The target was the PpiC domain of the foldase PrsA 1 from Streptococcus pyogenes: TPTMAVEMITLDNDETAKSVLEELKAEGADFTAIAKEKTTTPEKKVTYKFDSGAINVPTDVVKAASSLNEGGISDVISVLDPTSYQKKFYIVKVTK

The starting binder was a nanobody of 125 residues: EVQLVESGGGLVQPGGSLRLSCAASGVTFRYNVMGWFRQAPGKGREFVATHPYYSSGGRTNYADSVKGRFTISRDNAGNSVYLQMNSLRAEDTAVYYCLFAGWDSEIGFFTNKYWGQGTQVTVSS

A model of the two together, with the target as the first chain:
């Protein structure tokens, strides 16, 4: 299965995620810079690689990334995290 | 390898309190989440509470059924987690399991999961 390269922003609430997505729509927005600033992941991890069958990546994240062309940015993806039982919110950009 | 040892379970009357402890050893994951799940006889394991270690992202969270009655906490070193259970009810009777989930920097998710042996909590008159 082909491996996708993505940048991903991980956020803890819906309001913040929607605000970040609006920021990303602005002309000249730098996805990488915004991701590094906003993501809640340890060490500000924003670069991911996975294939369409990945079991350690949320299914809706894989689906969103698979539906995008190179350079495409997803809508906010809401996922219930089975470890913390909290919704996590993701925005992905396919970088290939 | 991470090992988890729970303690503090026992028999208590309705309305009583218990404090559960979970000590983690062999910890090799600086970024991690610790928490509590429980399993009543004949049921699946259900979420109770989680507490992230500092710099791991996220926040404390509780199952709706325990909010206001249970409080999760961690020590400053982050290797022990506690569950203060107040106003206990018969439906809280279960084996309580400690969870440790370590950050996998390659995958980018908390996928390295470890479970304790469980500690029995019985709420009965």
């Amino acid at each position: 299965t082909p491996t996708m390269a993505v940048e991903m922003i991980t956020l803890d609430n819906d309001e913040t995620a929607k605000s970040v997505l609006e920021e990303l729509k602005a002309e000249g927005a730098d996805f990488t810079a915004i991701a590094k600033e906003k993501t809640t992941t340890p060490e500000k991890k924003v670069t991911y690689k996975f294939d369409s069958g990945a079991i350690n990546v949320p299914t809706d994240v894989v689906k969103a990334a698979s539906s995008l062309n190179e350079g495409g940015i997803s809508d906010v993806i809401s996922v219930l995290d089975p470890t913390s039982y909290q919704k996590k919110f993701y925005i992905v950009k396919v970088t290939k | 390898e991470v090992q988890l040892v729970e303690s503090g379970g026992g028999l208590v009357q309705p309305g009583g309190s218990l404090r559960l402890s979970c000590a983690a050893s062999g910890v090799t994951f600086r970024y991690n989440v610790m928490g509590w799940f429980r399993q009543a006889p004949g049921k699946g394991r259900e979420f109770v509470a989680t507490h992230p270690y500092y710099s791991s992202g996220g926040r404390t969270n509780y199952a709706d059924s325990v909010k206001g009655r249970f409080t999760i906490s961690r020590d400053n070193a982050g290797n022990s987690v506690y569950l203060q259970m107040n106003s206990l009810r018969a439906e809280d009777t279960a084996v309580y399991y400690c969870l440790f989930a370590g950050w996998d920097s390659e995958i980018g998710f908390f996928t390295n999961k470890y479970w304790g042996q469980g500690t029995q909590v019985t709420v009965s008159s």

The site included the target's T41, P42 and K45, a largely hydrophobic group formed by M8, Y48, V57, P58 and Y90, and the stretch from T83 to Q86. The nanobody met it with all three binding loops (CDR1, CDR2 and CDR3) and part of its framework. Numbering is sequential along each chain and follows no antibody scheme. All structures and binding effects described here came from computation rather than experiment.

## Mutant 1: P52I and Y54E

The first edits replaced two CDR2 residues, neither in steady contact with the target. Our calculations indicated that the pair favored complex formation relative to the starting binder, and this mutant became the parent sequence. In a shifted pose, I52 lay against target S84 and Q86, while E54 found no lasting partner. Binder R59 gained a salt bridge to target D12. The new packing may have helped, but the edits were not tested separately.

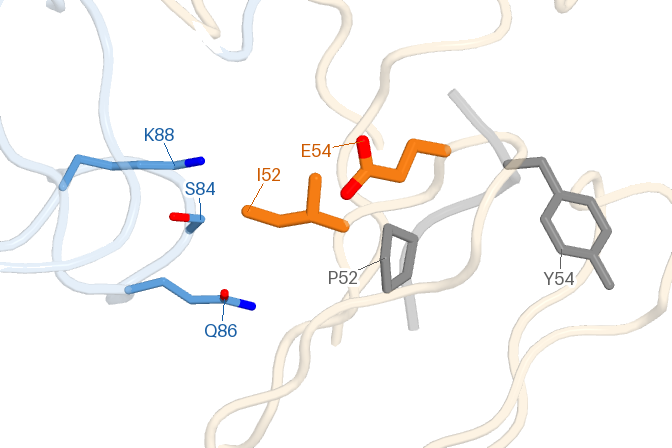
P52I and Y54E, with old side chains gray, new ones orange, and target S84, Q86 and K88 blue. The close-ups each come from a single predicted structure, whose polar contacts are dashed; the text follows the consensus of the predictions, so the two can differ.

## Mutant 2: L99E and W103T

In CDR3, L99 only grazed target T83, whereas W103 rested against T41, P42, K45 and Y48. For binding, replacing both was predicted to be highly detrimental. E99 still grazed T83, T103 made no steady contact, and the pose shifted. Threonine probably could not cover the same surface as the broad indole ring, although the added charge may also have cost something.

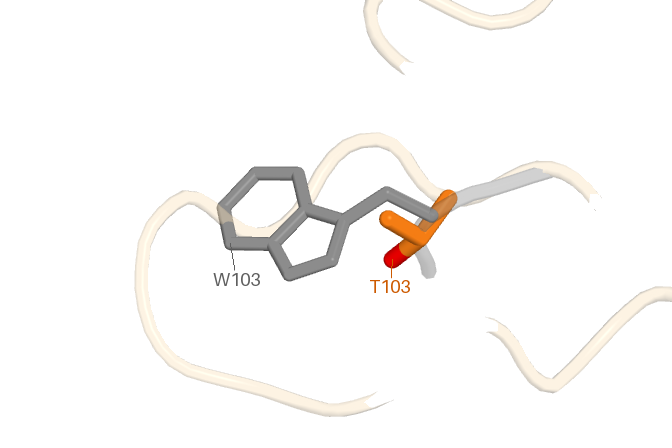
W103T, with the old binder laid onto the new pose.

## Mutant 3: K113R

Binder K113 lay against target T83. What arginine produced there was weaker predicted binding. R113 formed a hydrogen bond to T83, but the backbone hydrogen bond between binder E106 and target K49 disappeared. The bulkier charged group may have gained its bond at the expense of the rest of CDR3.

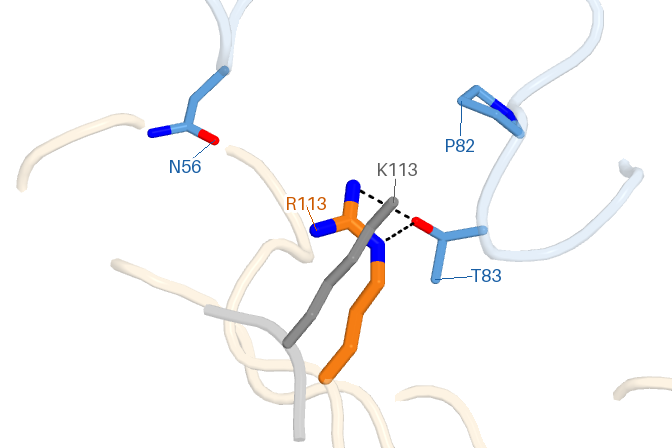
K113R beside target N56, P82 and T83.

## Mutant 4: G108S

Binder G108 lightly brushed target M8 and Y48. Our calculations indicated that serine strongly disfavored complex formation. S108 hydrogen-bonded to target Y48 and, through its backbone, to Y90, yet binder W103 left target K45 and Y48. Even a small side chain seemed enough to reseat the loop.

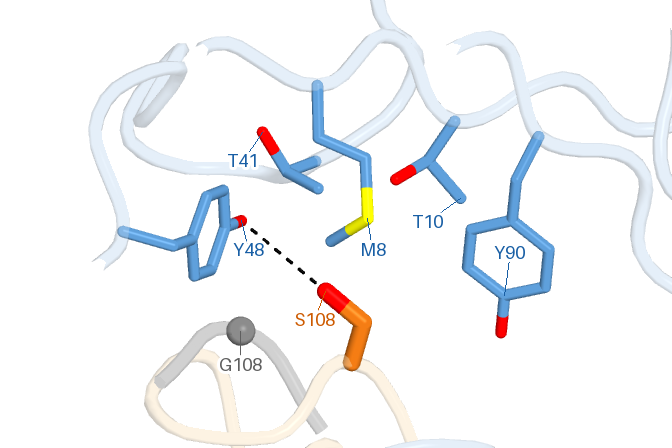
G108S among target M8, T10, T41, Y48 and Y90.

## Mutant 5: G108L

The same glycine, at the edge of target M8 and Y48, next became leucine. In the model, this edit was highly detrimental to binding. L108 packed against target M8, Y48 and P58, but binder W103 again lost K45 and Y48, and E106 lost its bond to target K49. Matching a hydrophobic surface apparently did not repay the disturbance nearby.

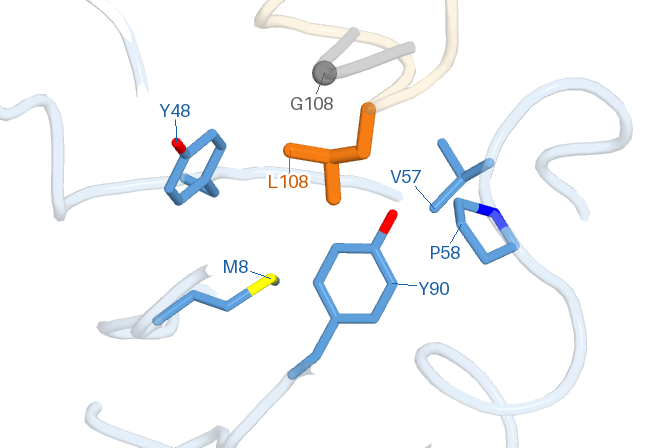
G108L near target M8, Y48, P58 and Y90, with the old binder laid onto the new pose.

## Mutant 6: I107T

Binder I107 leaned on target F50. The change to threonine produced tighter predicted binding and joined P52I and Y54E in the parent sequence. T107 still leaned on F50, and the unchanged contacts did not explain the gain. Threonine may have kept a useful branched shape while suiting the surrounding water better.

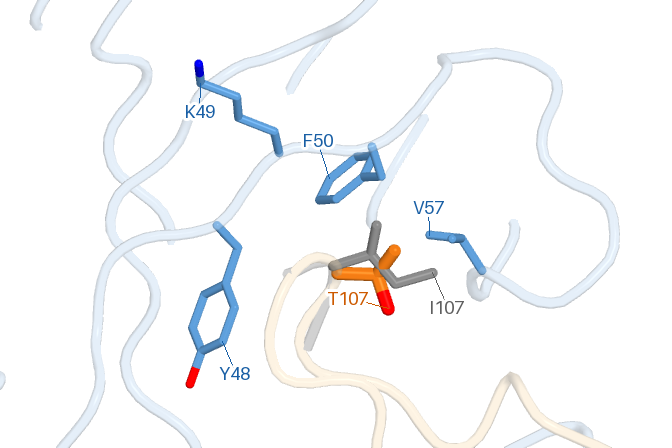
I107T beside target Y48, K49, F50 and V57.

## Mutant 7: F109L and K113T

Binder F109 nestled among target M8, F50, V57, P58, V61 and Y90, while K113 touched T83. Our calculations indicated that the two edits strongly disfavored complex formation. No reliable pose emerged. Leucine may have been too small to replace the aromatic ring, but its effect could not be separated from that of K113T.

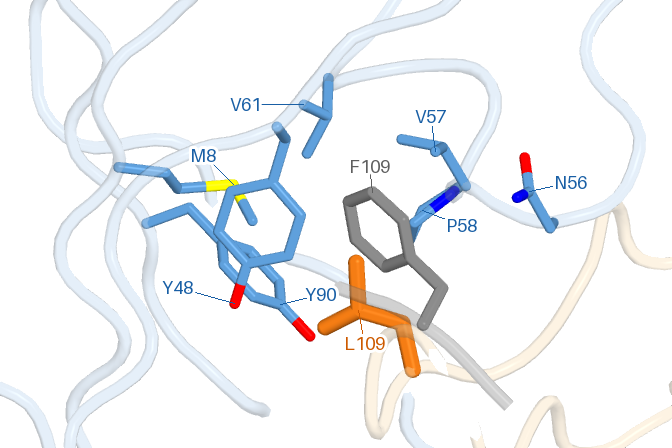
F109L with target M8, V57, P58, V61 and Y90.

## Mutant 8: F109Y and F110L

F109 occupied that hydrophobic patch, and its neighbor F110 held target T83 by packing and a backbone hydrogen bond. For binding, editing both was computed to be highly detrimental. L110 still touched T83, without the bond. Y109 contacted target N56, V57 and P58 but lost the rest of the patch, perhaps because its hydroxyl fitted poorly among nonpolar groups. Either edit could have contributed.

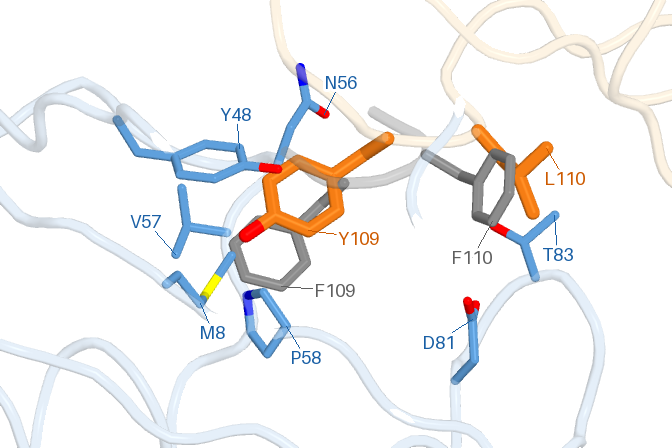
F109Y and F110L near target N56, V57, P58 and T83.

## Mutant 9: Y31L and F109E

Y31, in CDR1, rested on target P42, and F109 covered the patch around V57. What the two edits produced was much weaker predicted binding. The binder could not be placed with confidence. A carboxylate is costly to bury among hydrophobic residues, making F109E a plausible cause, though Y31L may have shared the blame.

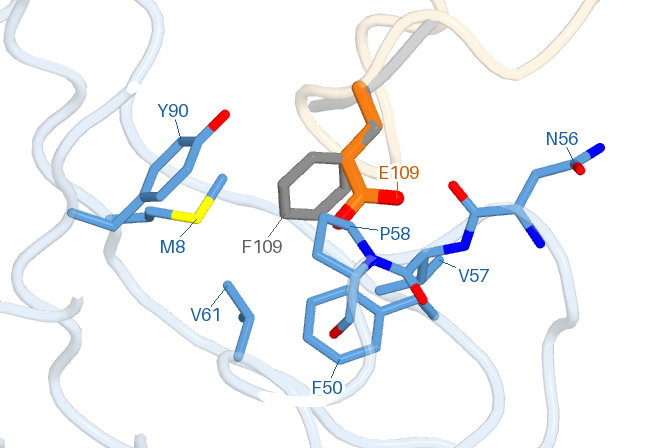
F109E laid onto the earlier design's pose, among target M8, F50, V57, P58, V61 and Y90.

## Mutant 10: G108Y

Tyrosine replaced binder G108, which had only skimmed target M8 and Y48. Our calculations indicated that it strongly disfavored complex formation. Y108 reached target M8, Y48, V57 and P58, but binder W103 and E106 lost the same contacts as with leucine. The loop probably depended on glycine's small size or backbone freedom.

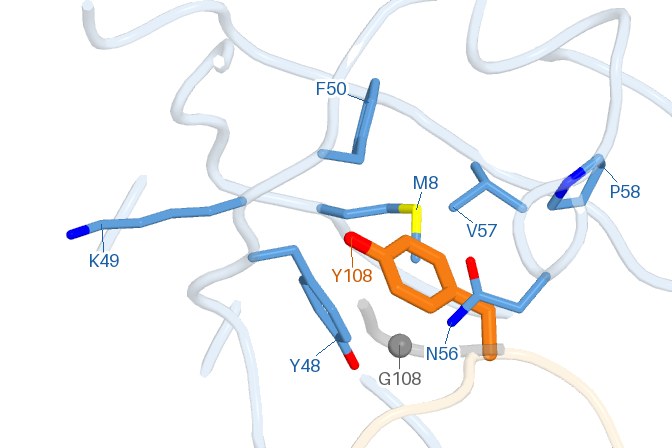
G108Y beside target M8, Y48, V57 and P58.

## Mutant 11: S105D and G108F

Binder S105 touched target K45, and G108 sat at the margin of M8 and Y48. The paired edits were predicted to be very harmful to binding. D105 moved onto target Y48, and F108 spread over much of the patch that had held F109. The pose shifted, breaking the salt bridge from binder R59 to target D12. The added ring may have competed with its neighbor, though the aspartate's role remained unresolved.

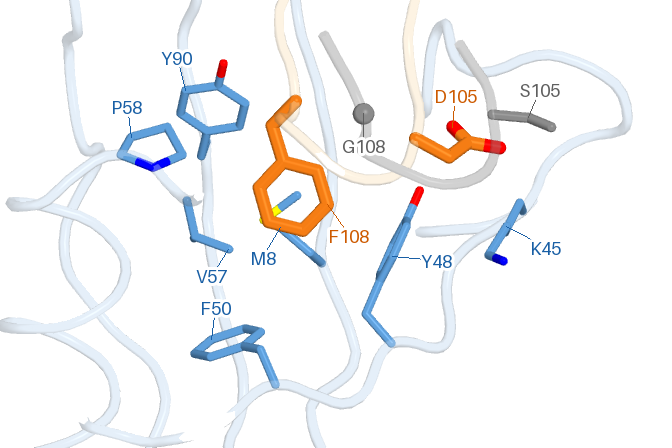
S105D and G108F near target M8, K45, Y48 and F50, with the old binder laid onto the new pose.

## Mutant 12: I52V

Binder I52 lay against target S84 and Q86. Shortening it to valine produced weaker modelled binding. V52 retained only Q86, and binder T50 lost its hydrogen bond to that residue. Isoleucine's extra carbon probably supplied the reach to fill this part of the interface.

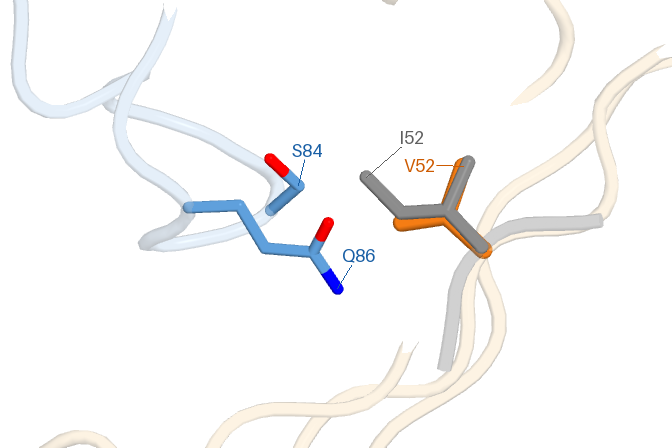
I52V beside target S84 and Q86.

## Mutant 13: G108V and F109V

Valines replaced binder G108, in faint contact with target M8 and Y48, and F109, seated in the hydrophobic patch. Our calculations indicated that the pair strongly disfavored complex formation. The pose changed, with V108 meeting target M8, T10, Y48, P58 and Y90, and V109 keeping only P58. Bulk at 108 was apparently no substitute for a ring at 109.

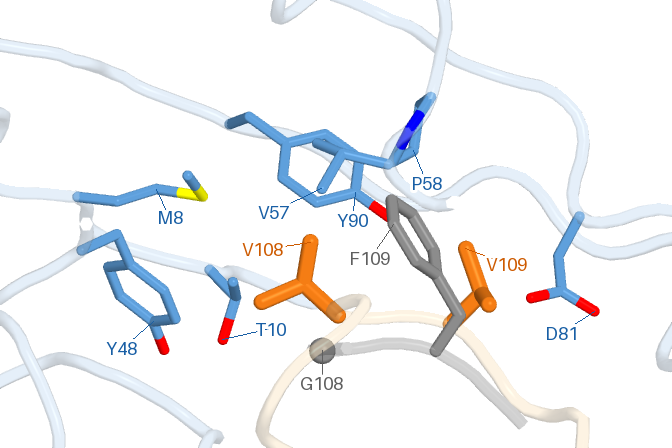
G108V and F109V near target M8, Y48, P58 and Y90, with the old binder laid onto the new pose.

## Mutant 14: T107Q

Binder T107 rested against target F50. For predicted binding, glutamine was detrimental. Q107 exchanged that contact for a hydrogen bond to target N56, while binder W103 and S105 lost target Y48 and K45, respectively. The longer side chain may have drawn the loop out of position.

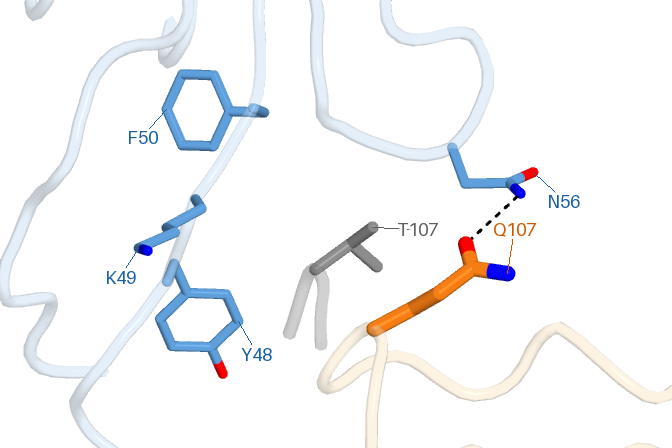
T107Q with target Y48, K49, F50 and N56.

## Mutant 15: L99Q

Binder L99 scarcely reached target T83. What glutamine produced was much weaker computed binding. Q99 made equally faint contact, so its own interactions with the target offered no explanation. Binder F29 lost target P42 and W103 lost Y48, suggesting that leucine helped support the loops from within the nanobody.

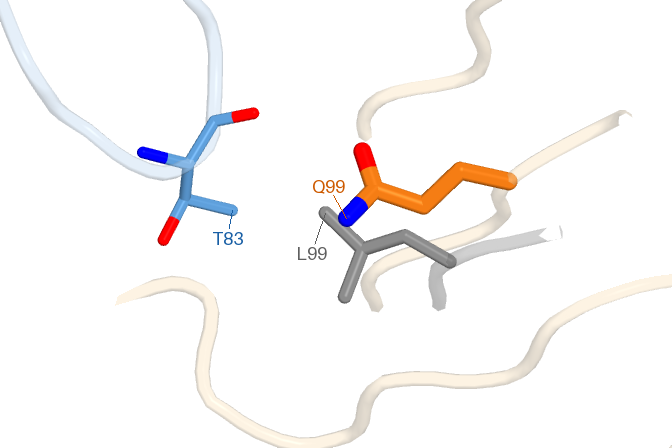
L99Q near target T83.

## Mutant 16: S105Q

Binder S105 lay beside target K45. Our calculations indicated that glutamine was about neutral toward complex formation, and the parent sequence kept its serine. Q105 preserved the K45 contact, so there was probably room for a longer polar side chain but little to gain from one.

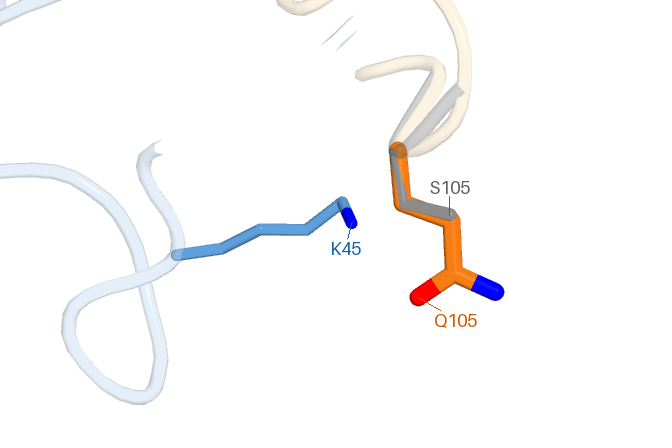
S105Q beside target K45.

## Mutant 17: T50D and G108F

T50, in CDR2, hydrogen-bonded to target Q86 and the backbone of S84, while G108 brushed M8 and Y48. Together, the edits were predicted to be highly detrimental to binding. No trustworthy pose was found. Aspartate may have failed to replace threonine's hydroxyl as a hydrogen bond donor, but losing the glycine could have been enough.

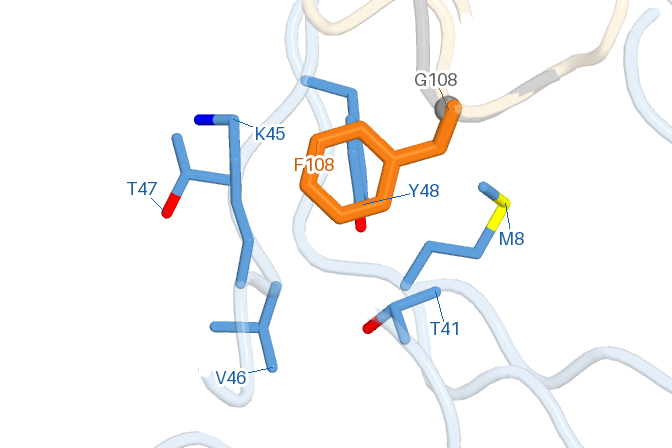
G108F laid onto the earlier design's pose, near target M8, T41, K45 and Y48.

## Mutant 18: W103N and G108N

Binder W103 covered target T41, P42, K45 and Y48, and G108 just met M8 and Y48. Asparagine at both positions produced far weaker predicted binding. N103 merely grazed P42, while N108 hydrogen-bonded to target T10 and, through its backbone, K88. These polar links apparently could not make up for losing both indole and glycine.

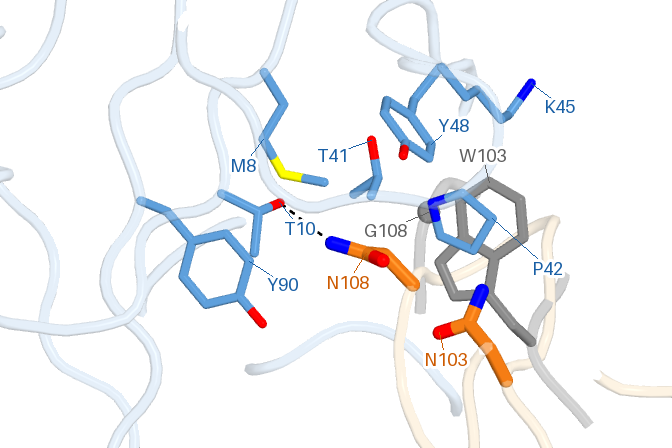
W103N and G108N among target T10, T41, P42, K45 and Y48.

## The final design

The best design was mutant 6, carrying P52I, Y54E and I107T: EVQLVESGGGLVQPGGSLRLSCAASGVTFRYNVMGWFRQAPGKGREFVATHIYESSGGRTNYADSVKGRFTISRDNAGNSVYLQMNSLRAEDTAVYYCLFAGWDSETGFFTNKYWGQGTQVTVSS

It was predicted to bind far better than the starting nanobody, through a confidently modelled interface. In this complex, binder E54 formed a salt bridge with target K88, although it also lay near the like charge of D12.

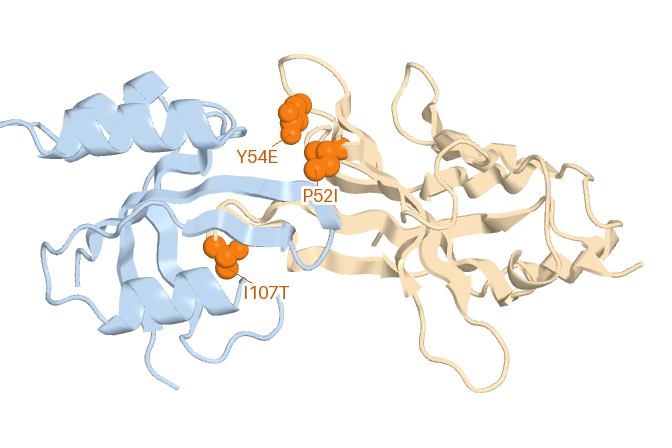
The final complex, with the target pale blue, the binder pale orange, and side chains that differ from the start as orange spheres.

Against this target, the predictions favored a CDR3 with large aromatic anchors: tryptophan at 103 against target T41, P42, K45 and Y48, and phenylalanine at 109 among M8, F50, V57, P58, V61 and Y90. Both were edited only alongside other positions, so the case for them rested partly on their contacts. Single edits supported glycine at 108, threonine at 107 beside target F50, leucine at 99 and lysine at 113, while 105 accepted serine or glutamine. In CDR2, the favored arrangement placed isoleucine at 52 against target S84 and Q86, with T50 supplying hydrogen bonds.

The predictions argued against shrinking the anchors or making them polar, placing a polar residue at 99, or adding a side chain at 108. New contacts were generally a poor trade when they cost binder W103 its packing or E106 its backbone bond to target K49.